# Edits to a minibinder against an SRPBCC family protein from Nocardioides

Target sequence: MRYAQTATTSAPVQRLWAAVIDVERWPEWMETYESVRRNQPGPLRPGHTAHVKQKGLAGGDWTVTEFDEGSVFSWENVKPGVRFVGRHAVAAEPSGGSRVMLSFEASGPLSGLVRLFYGRKVRAYLDIEAARLAAAAVKVA

Starting binder: SGRLVAMLLALAFFFSMGELSRRLKRRLREVYDRFEREHGIDPRDEEARELLAEIYRRLRGDDEYDEYDEYDEDDDARVAAVEALLRAAVA

All structures and binding effects described here are computed, and none is measured.

## Ser16 to Asp, Arg78 to Met, Ala81 to Lys, Leu85 to Ile

Under these binder edits, the interface is predicted to become much weaker. In the template, here the starting binder, helix 4 lies against a target helix: Arg78 hydrogen-bonds to the backbone of target Leu116, and Leu85 rests on target Leu113. Met cannot make that bond, and new charges replace the lightly touching Ser16 and Ala81. No reliable pose emerges, so the cause stays open.

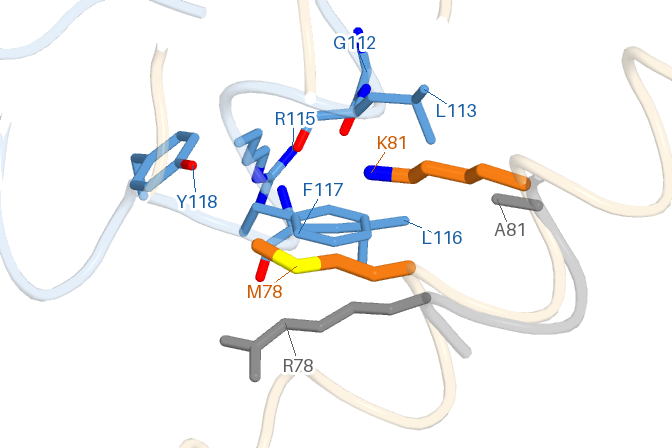
Arg78 to Met and Ala81 to Lys, overlaid on the template's pose near target Leu113, Leu116 and Phe117, with old side chains gray, new ones orange and target residues blue. These views use one predicted model apiece and draw its polar contacts as dashes; a bond that most other predictions lack is treated as absent in the text.

## Ser16 to Phe, Val82 to Leu

Edited this way, the binder is expected to bind much less strongly. Phe16 in helix 1 only grazes target Ala58, as Ser did. In helix 4, Leu82 loses Val's packing on target Leu113 and Phe117. The pose shifts and helix 1 loses contacts with target Pro80, suggesting that the added bulk fits poorly.

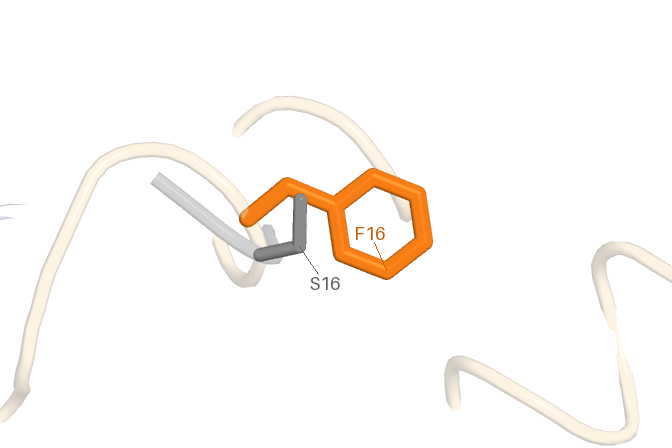
Ser16 to Phe, with no target residue close enough to draw.

## Ala10 to Gly, Gly18 to Glu, Leu24 to Ile, Leu28 to Asp

In this variant, the binder's modelled hold is far weaker. No dependable pose is found. In the template, Ala10 packs on target Pro80 and Leu110, loop residue Gly18 bonds to target Tyr118, and both helix 2 leucines contact target Phe117. Gly may loosen helix 1, and Asp is a poor partner for an aromatic face.

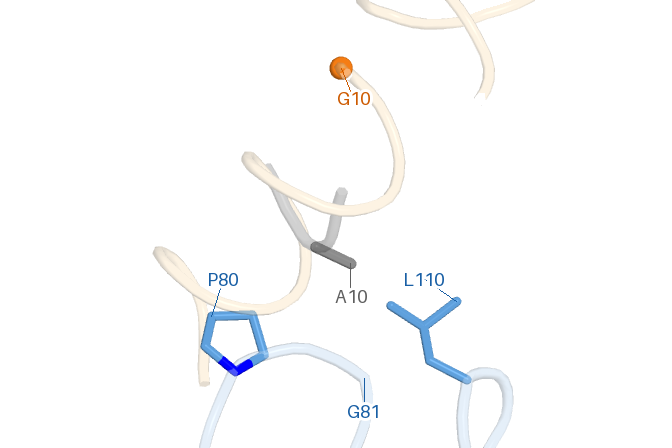
Ala10 to Gly, overlaid on the template's pose beside target Pro80, Gly81 and Leu110.

## Val31 to Ala, Tyr32 to Val

This pair is flagged as probably tighter than the template. Neither helix 2 position touches the target steadily, before or after. Binder Phe13 gains packing on target Lys79, so the smaller side chains may act indirectly, through how the helices settle. Both edits enter the template.

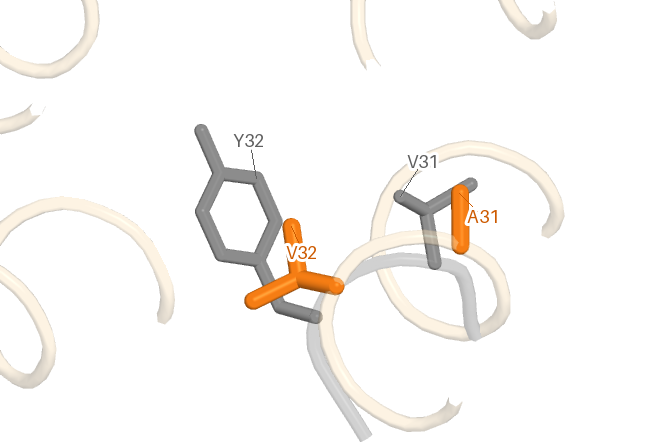
Val31 to Ala and Tyr32 to Val, with no target residue within drawing range.

## Glu19 to Thr, Arg78 to Phe

The prediction here is that binding is sharply down. Loop residue Glu19 makes a backbone hydrogen bond with target Gly56, which branched Thr might disturb. Phe78 cannot supply Arg's bond to target Leu116. Without a trustworthy pose, both explanations remain conjecture.

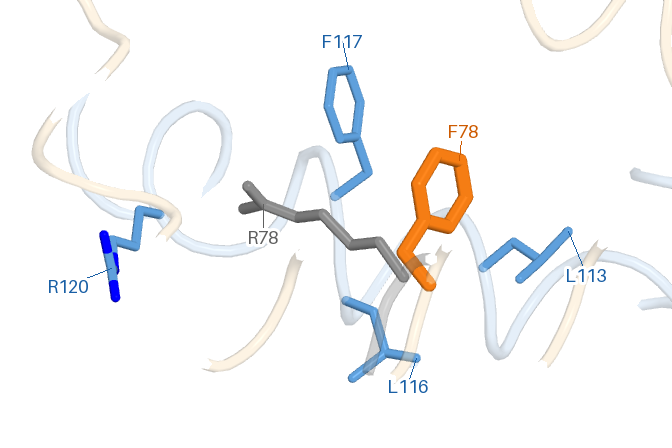
Arg78 to Phe, with target Leu113, Leu116, Phe117 and Arg120.

## Leu9 to Tyr, Ala81 to Gly

If these edits are applied, predicted binding stays about flat. Tyr9 in helix 1 packs on target Pro80 as Leu did, and rings generally sit well against proline. Gly81 gives up only a glancing contact with target Leu116. The template stays as it is.

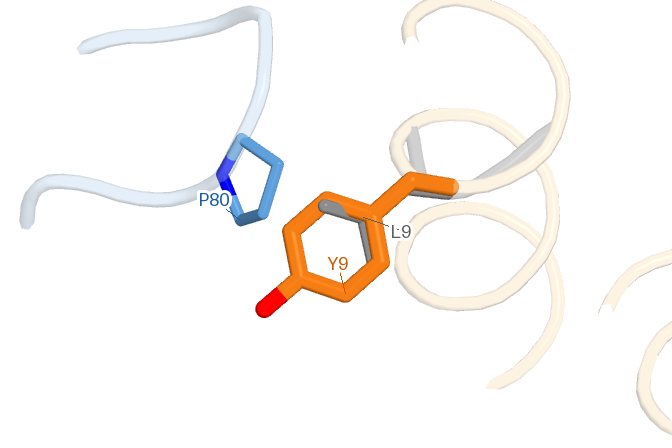
Leu9 to Tyr beside target Pro80.

## Gly18 to Phe, Arg78 to Ile

Under this pair, the computed interface becomes much weaker. The pose cannot be placed with confidence. Gly18, just past helix 1, offers its backbone to target Tyr118, and a side chain may hinder that approach. Ile78 also removes Arg's capacity to bond to the target's backbone.

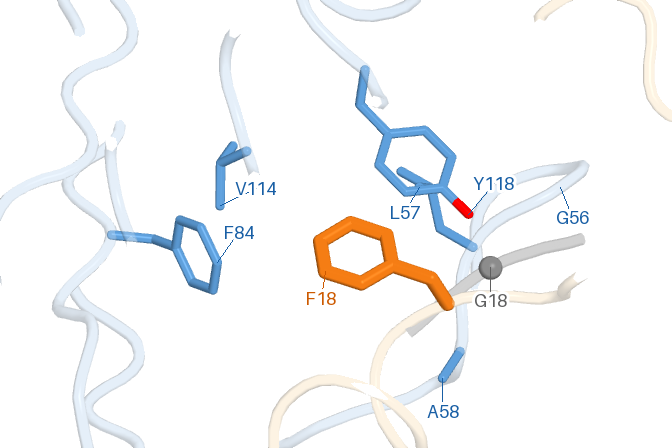
Gly18 to Phe, with target Gly56, Leu57, Ala58 and Tyr118.

## Phe14 to Trp, Ala77 to Asn

With these edits, the binder is predicted to bind far less strongly. Phe14 in helix 1 sits among target Leu110, Leu113, Val114, Phe117 and Tyr118. Trp loses Leu110 and may be too large for this hydrophobic site. Asn77 in helix 4 packs more fully on target Leu116 than Ala did, but brings a polar group to a greasy surface.

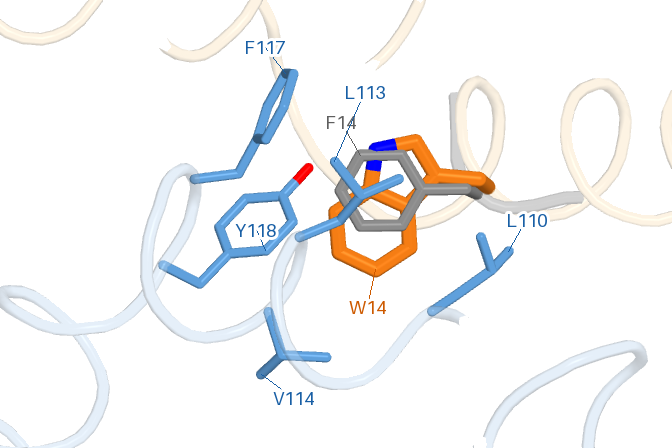
Phe14 to Trp among target Leu110, Leu113, Val114, Phe117 and Tyr118.

## Phe14 to Leu, Glu19 to Asp, Asp74 to Leu, Leu85 to Phe

In this variant, the predicted hold is stronger. Leu14 keeps all of Phe's partners and adds a backbone hydrogen bond to target Tyr118. Phe85 reaches target Leu110 as well as Leu113, and binder Phe13 gains target Val82, Phe84 and Leu110. Asp19 preserves the bond with target Gly56, while Leu74 in helix 4 gives up a salt bridge to target Arg120.

A smaller residue at 14 may let helix 1 seat more closely, though no edit can be credited alone. All four enter the template.

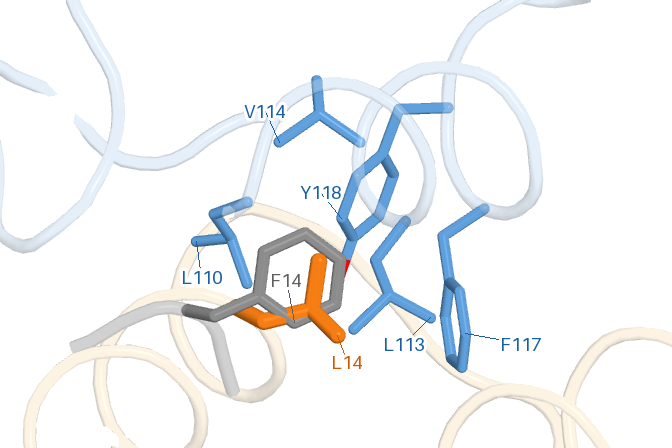
Phe14 to Leu, with target Leu110, Leu113, Val114, Phe117 and Tyr118.

## Gly18 to Tyr, Asp19 to Asn, Leu28 to Ile, Asp72 to Arg

This set is flagged as probably much looser than the template. Tyr18 packs on target Gly56, Leu57, Tyr118 and Lys121, but the loop's hydrogen bonds to Tyr118 and Gly56 disappear. Ile28 retains target Phe117. Reversing the charge of loop residue Asp72 breaks its salt bridge to target Arg120, which binder Glu73 takes up. The new contacts apparently fail to repay the lost bonds.

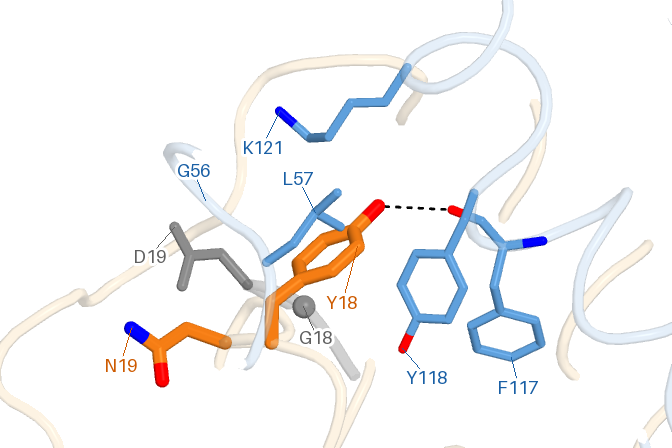
Gly18 to Tyr and Asp19 to Asn, with target Gly56, Leu57, Tyr118 and Lys121.

## Met17 to Phe, Asp19 to Asn, Leu24 to Phe, Asp72 to Ala

The computed call for this step is that binding is down. Phe17, ending helix 1, trades target Val114 for Leu57. Asn19 keeps its backbone bond to target Gly56, and Phe24 packs more fully on target Phe117. Ala72 forfeits the salt bridge and Arg78 loses its bond to target Leu116, which may outweigh new contacts from binder Glu70 and Tyr71 to target Arg120.

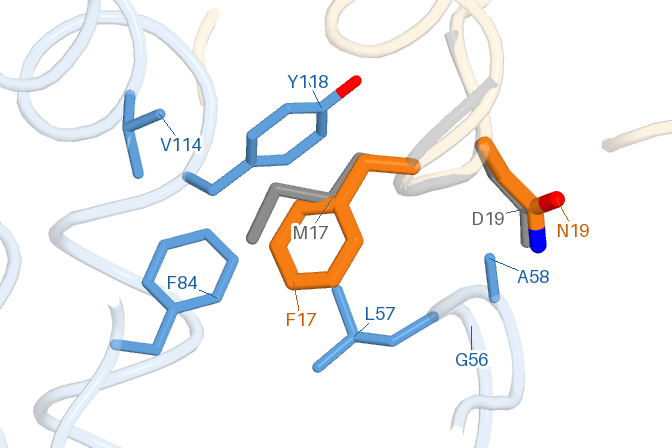
Met17 to Phe and Asp19 to Asn, with target Gly56, Leu57, Ala58, Phe84 and Val114.

## Phe13 to Tyr, Leu24 to Ala, Leu28 to Phe, Asp72 to Glu

If these edits are made, binding is expected to fall steeply. Tyr13 keeps Phe's contacts with the target's strands but loses target Leu110. Ala24 leaves target Phe117, while Phe28 stays on it. Glu72 keeps the negative charge yet loses the salt bridge, so geometry seems to matter there too.

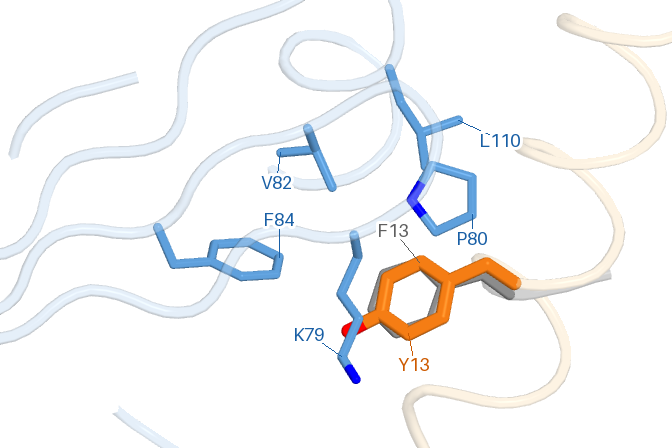
Phe13 to Tyr, with target Lys79, Pro80, Val82, Phe84 and Leu110.

## Leu14 to Val, Asp72 to Gln, Arg78 to Met, Ala81 to Val

Under these edits, the modelled interface becomes far weaker. Val14 stops packing on target Leu110, Val114 and Tyr118, and appears too short for the site. Gln72 loses the salt bridge. Met78 keeps Arg's packing but not its bonds to the backbone of target Leu116 and Phe117. Val81 gains packing on target Leu116, to no evident benefit.

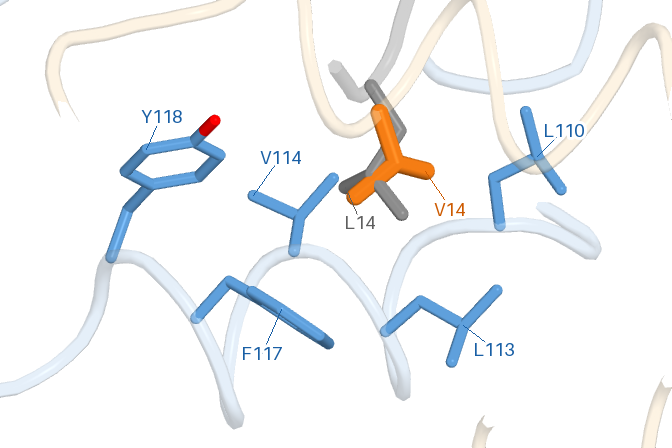
Leu14 to Val, with target Leu110, Leu113, Val114, Phe117 and Tyr118.

## Leu9 to Gln, Leu11 to Asn, Phe15 to Ile, Leu20 to Lys

So edited, the binder is predicted to bind much less strongly. In helix 1, Gln9 leaves target Pro80, Asn11 loses a light touch on target Leu113, and Ile15 misses target Phe117. In the following loop, Lys20 loses target Phe117 and Tyr118. Stripping away this much hydrophobic packing is the likely cost.

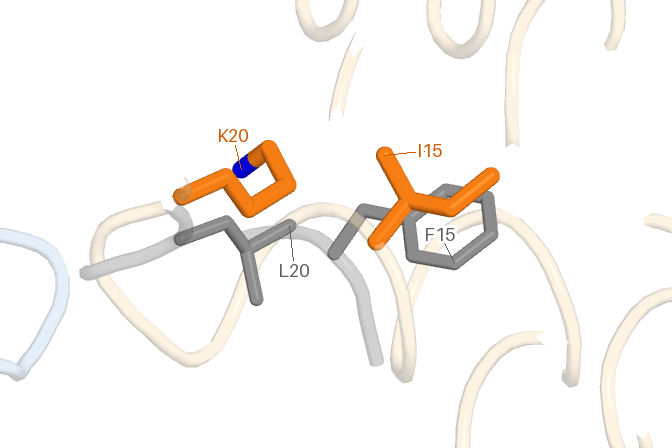
Leu20 to Lys and Phe15 to Ile, with the old binder laid onto the new pose and no target residue near enough to draw.

## Leu9 to Phe, Arg78 to Tyr

In this variant, the expected hold is far weaker. Tyr78 exchanges Arg's bonds to the target's backbone for one to target Tyr118. The pose shifts, and binder residues 9, 10 and 13 all leave target Pro80. Since a ring at 9 was tolerated earlier, position 78 is the likelier cause.

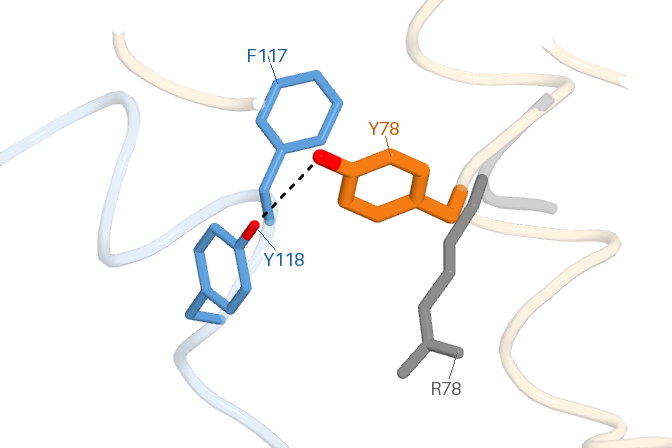
Arg78 to Tyr near target Phe117 and Tyr118, with the old binder laid onto the new pose.

## Leu24 to Asp, Arg78 to Val

This pair is flagged as probably far looser than the template. Asp24 packs on target Phe117, which Leu only brushed, putting a charge against an aromatic ring. Val78 retains only its packing on that ring. Binder Leu9 and Ala10 lose target Pro80, suggesting that the disturbance spreads across the interface.

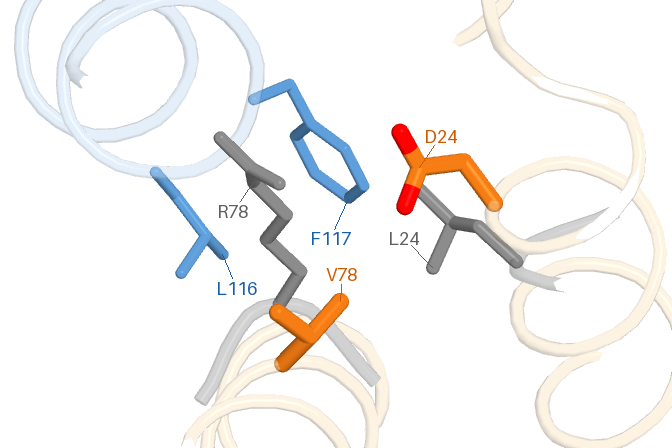
Arg78 to Val and Leu24 to Asp near target Leu116 and Phe117, with the old binder laid onto the new pose.

## Phe13 to Glu, Met17 to Gly, Gly18 to Ile, Arg78 to Ala

The prediction for this step is that binding is down. Glu13 touches only target Pro80, and Gly17 keeps its backbone bond with target Ala58 but none of Met's packing. Ile18 trades the bond to target Tyr118 for packing, and Ala78 loses Arg's hydrogen bonds. The contacts do not explain why the drop is milder than in other steps that replace Arg78.

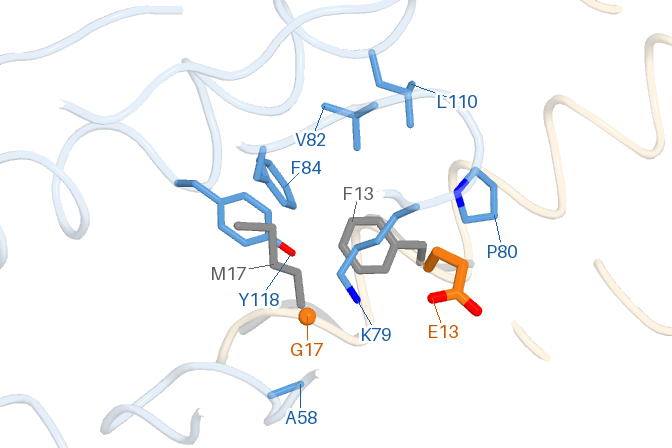
Met17 to Gly and Phe13 to Glu, with target Ala58, Pro80, Val82, Phe84 and Tyr118.

## Leu9 to Tyr, Ala10 to Glu, Leu74 to Tyr, Phe85 to Tyr

If these edits are applied, computed binding stays roughly flat. Tyr9 and Tyr85 keep their predecessors' partners, Glu10 adds target Gly81, and Tyr74 packs on target Arg120. These positions probably lie near the rim, where polar tips can reach water. The edits are not carried forward.

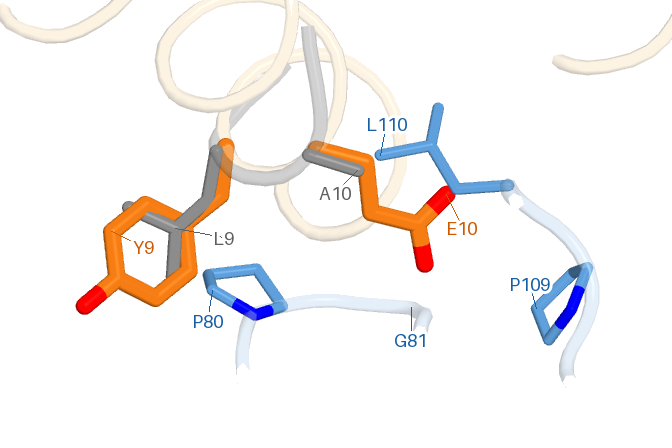
Ala10 to Glu and Leu9 to Tyr, with target Pro80, Gly81, Pro109 and Leu110.

## Leu14 to Phe, Leu20 to Arg, Ala77 to Tyr, Val82 to Ile

Under these edits, the predicted interface becomes much weaker. Phe14 packs as Leu did but loses the backbone bond to target Tyr118. Arg20 bonds to that tyrosine instead, giving up Leu's packing on it and on target Phe117. Tyr77 stays on target Leu116, and Ile82 adds target Leu113. Binder Phe13 and Phe15 also lose contacts, consistent with a less closely seated helix 1.

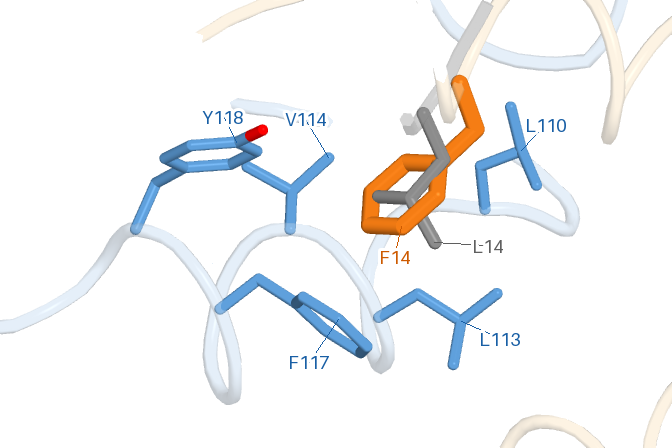
Leu14 to Phe, with target Leu110, Leu113, Val114, Phe117 and Tyr118.

## The final template and what the target favors

The best design carries Phe14 to Leu, Glu19 to Asp, Val31 to Ala, Tyr32 to Val, Asp74 to Leu and Leu85 to Phe. It is predicted to bind far better than the starting binder, with a confidently modelled interface.

Final binder: SGRLVAMLLALAFLFSMGDLSRRLKRRLREAVDRFEREHGIDPRDEEARELLAEIYRRLRGDDEYDEYDEYDELDDARVAAVEAFLRAAVA

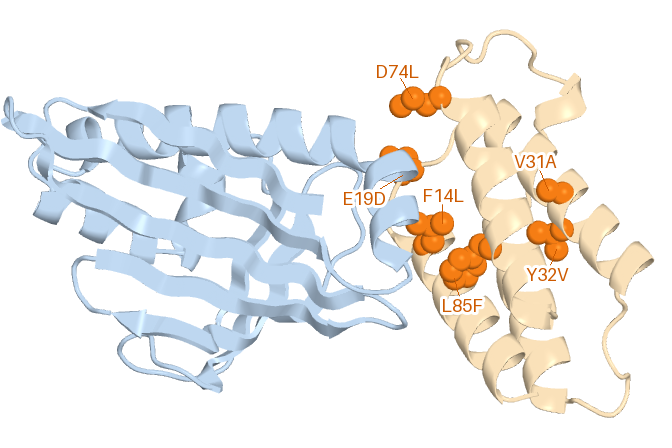
The whole final complex, with the target pale blue, the binder pale orange and side chains that differ from the start as orange spheres.

Every step combines edits, so preferences at single positions are inferences. The predictions favor hydrophobic cover for the target's helical face from Leu110 to Tyr118 and the neighboring strands. On the binder, that means Leu at 14, rather than a shorter or aromatic residue, flanked by Phe13 and Met17. Phe15, Leu20, Leu28 and Val82 surround target Phe117, and an aromatic ring at 85 spans target Leu110 and Leu113.

The predictions also favor specific polar anchors. Binder residues 17 and 19 pair their backbones with target Ala58 and Gly56, while the backbones of Leu14 and Gly18 bond to target Tyr118. Arg78 bonds to the backbone of target Leu116 and Phe117, and Asp72 pairs with target Arg120.

Every variant replacing Gly18, Asp72 or Arg78 is predicted to bind worse, so those edits are best avoided, as are charges at binder positions 13, 20, 24 and 28. Positions 9, 10, 74 and 85 appear to leave the most room for variation.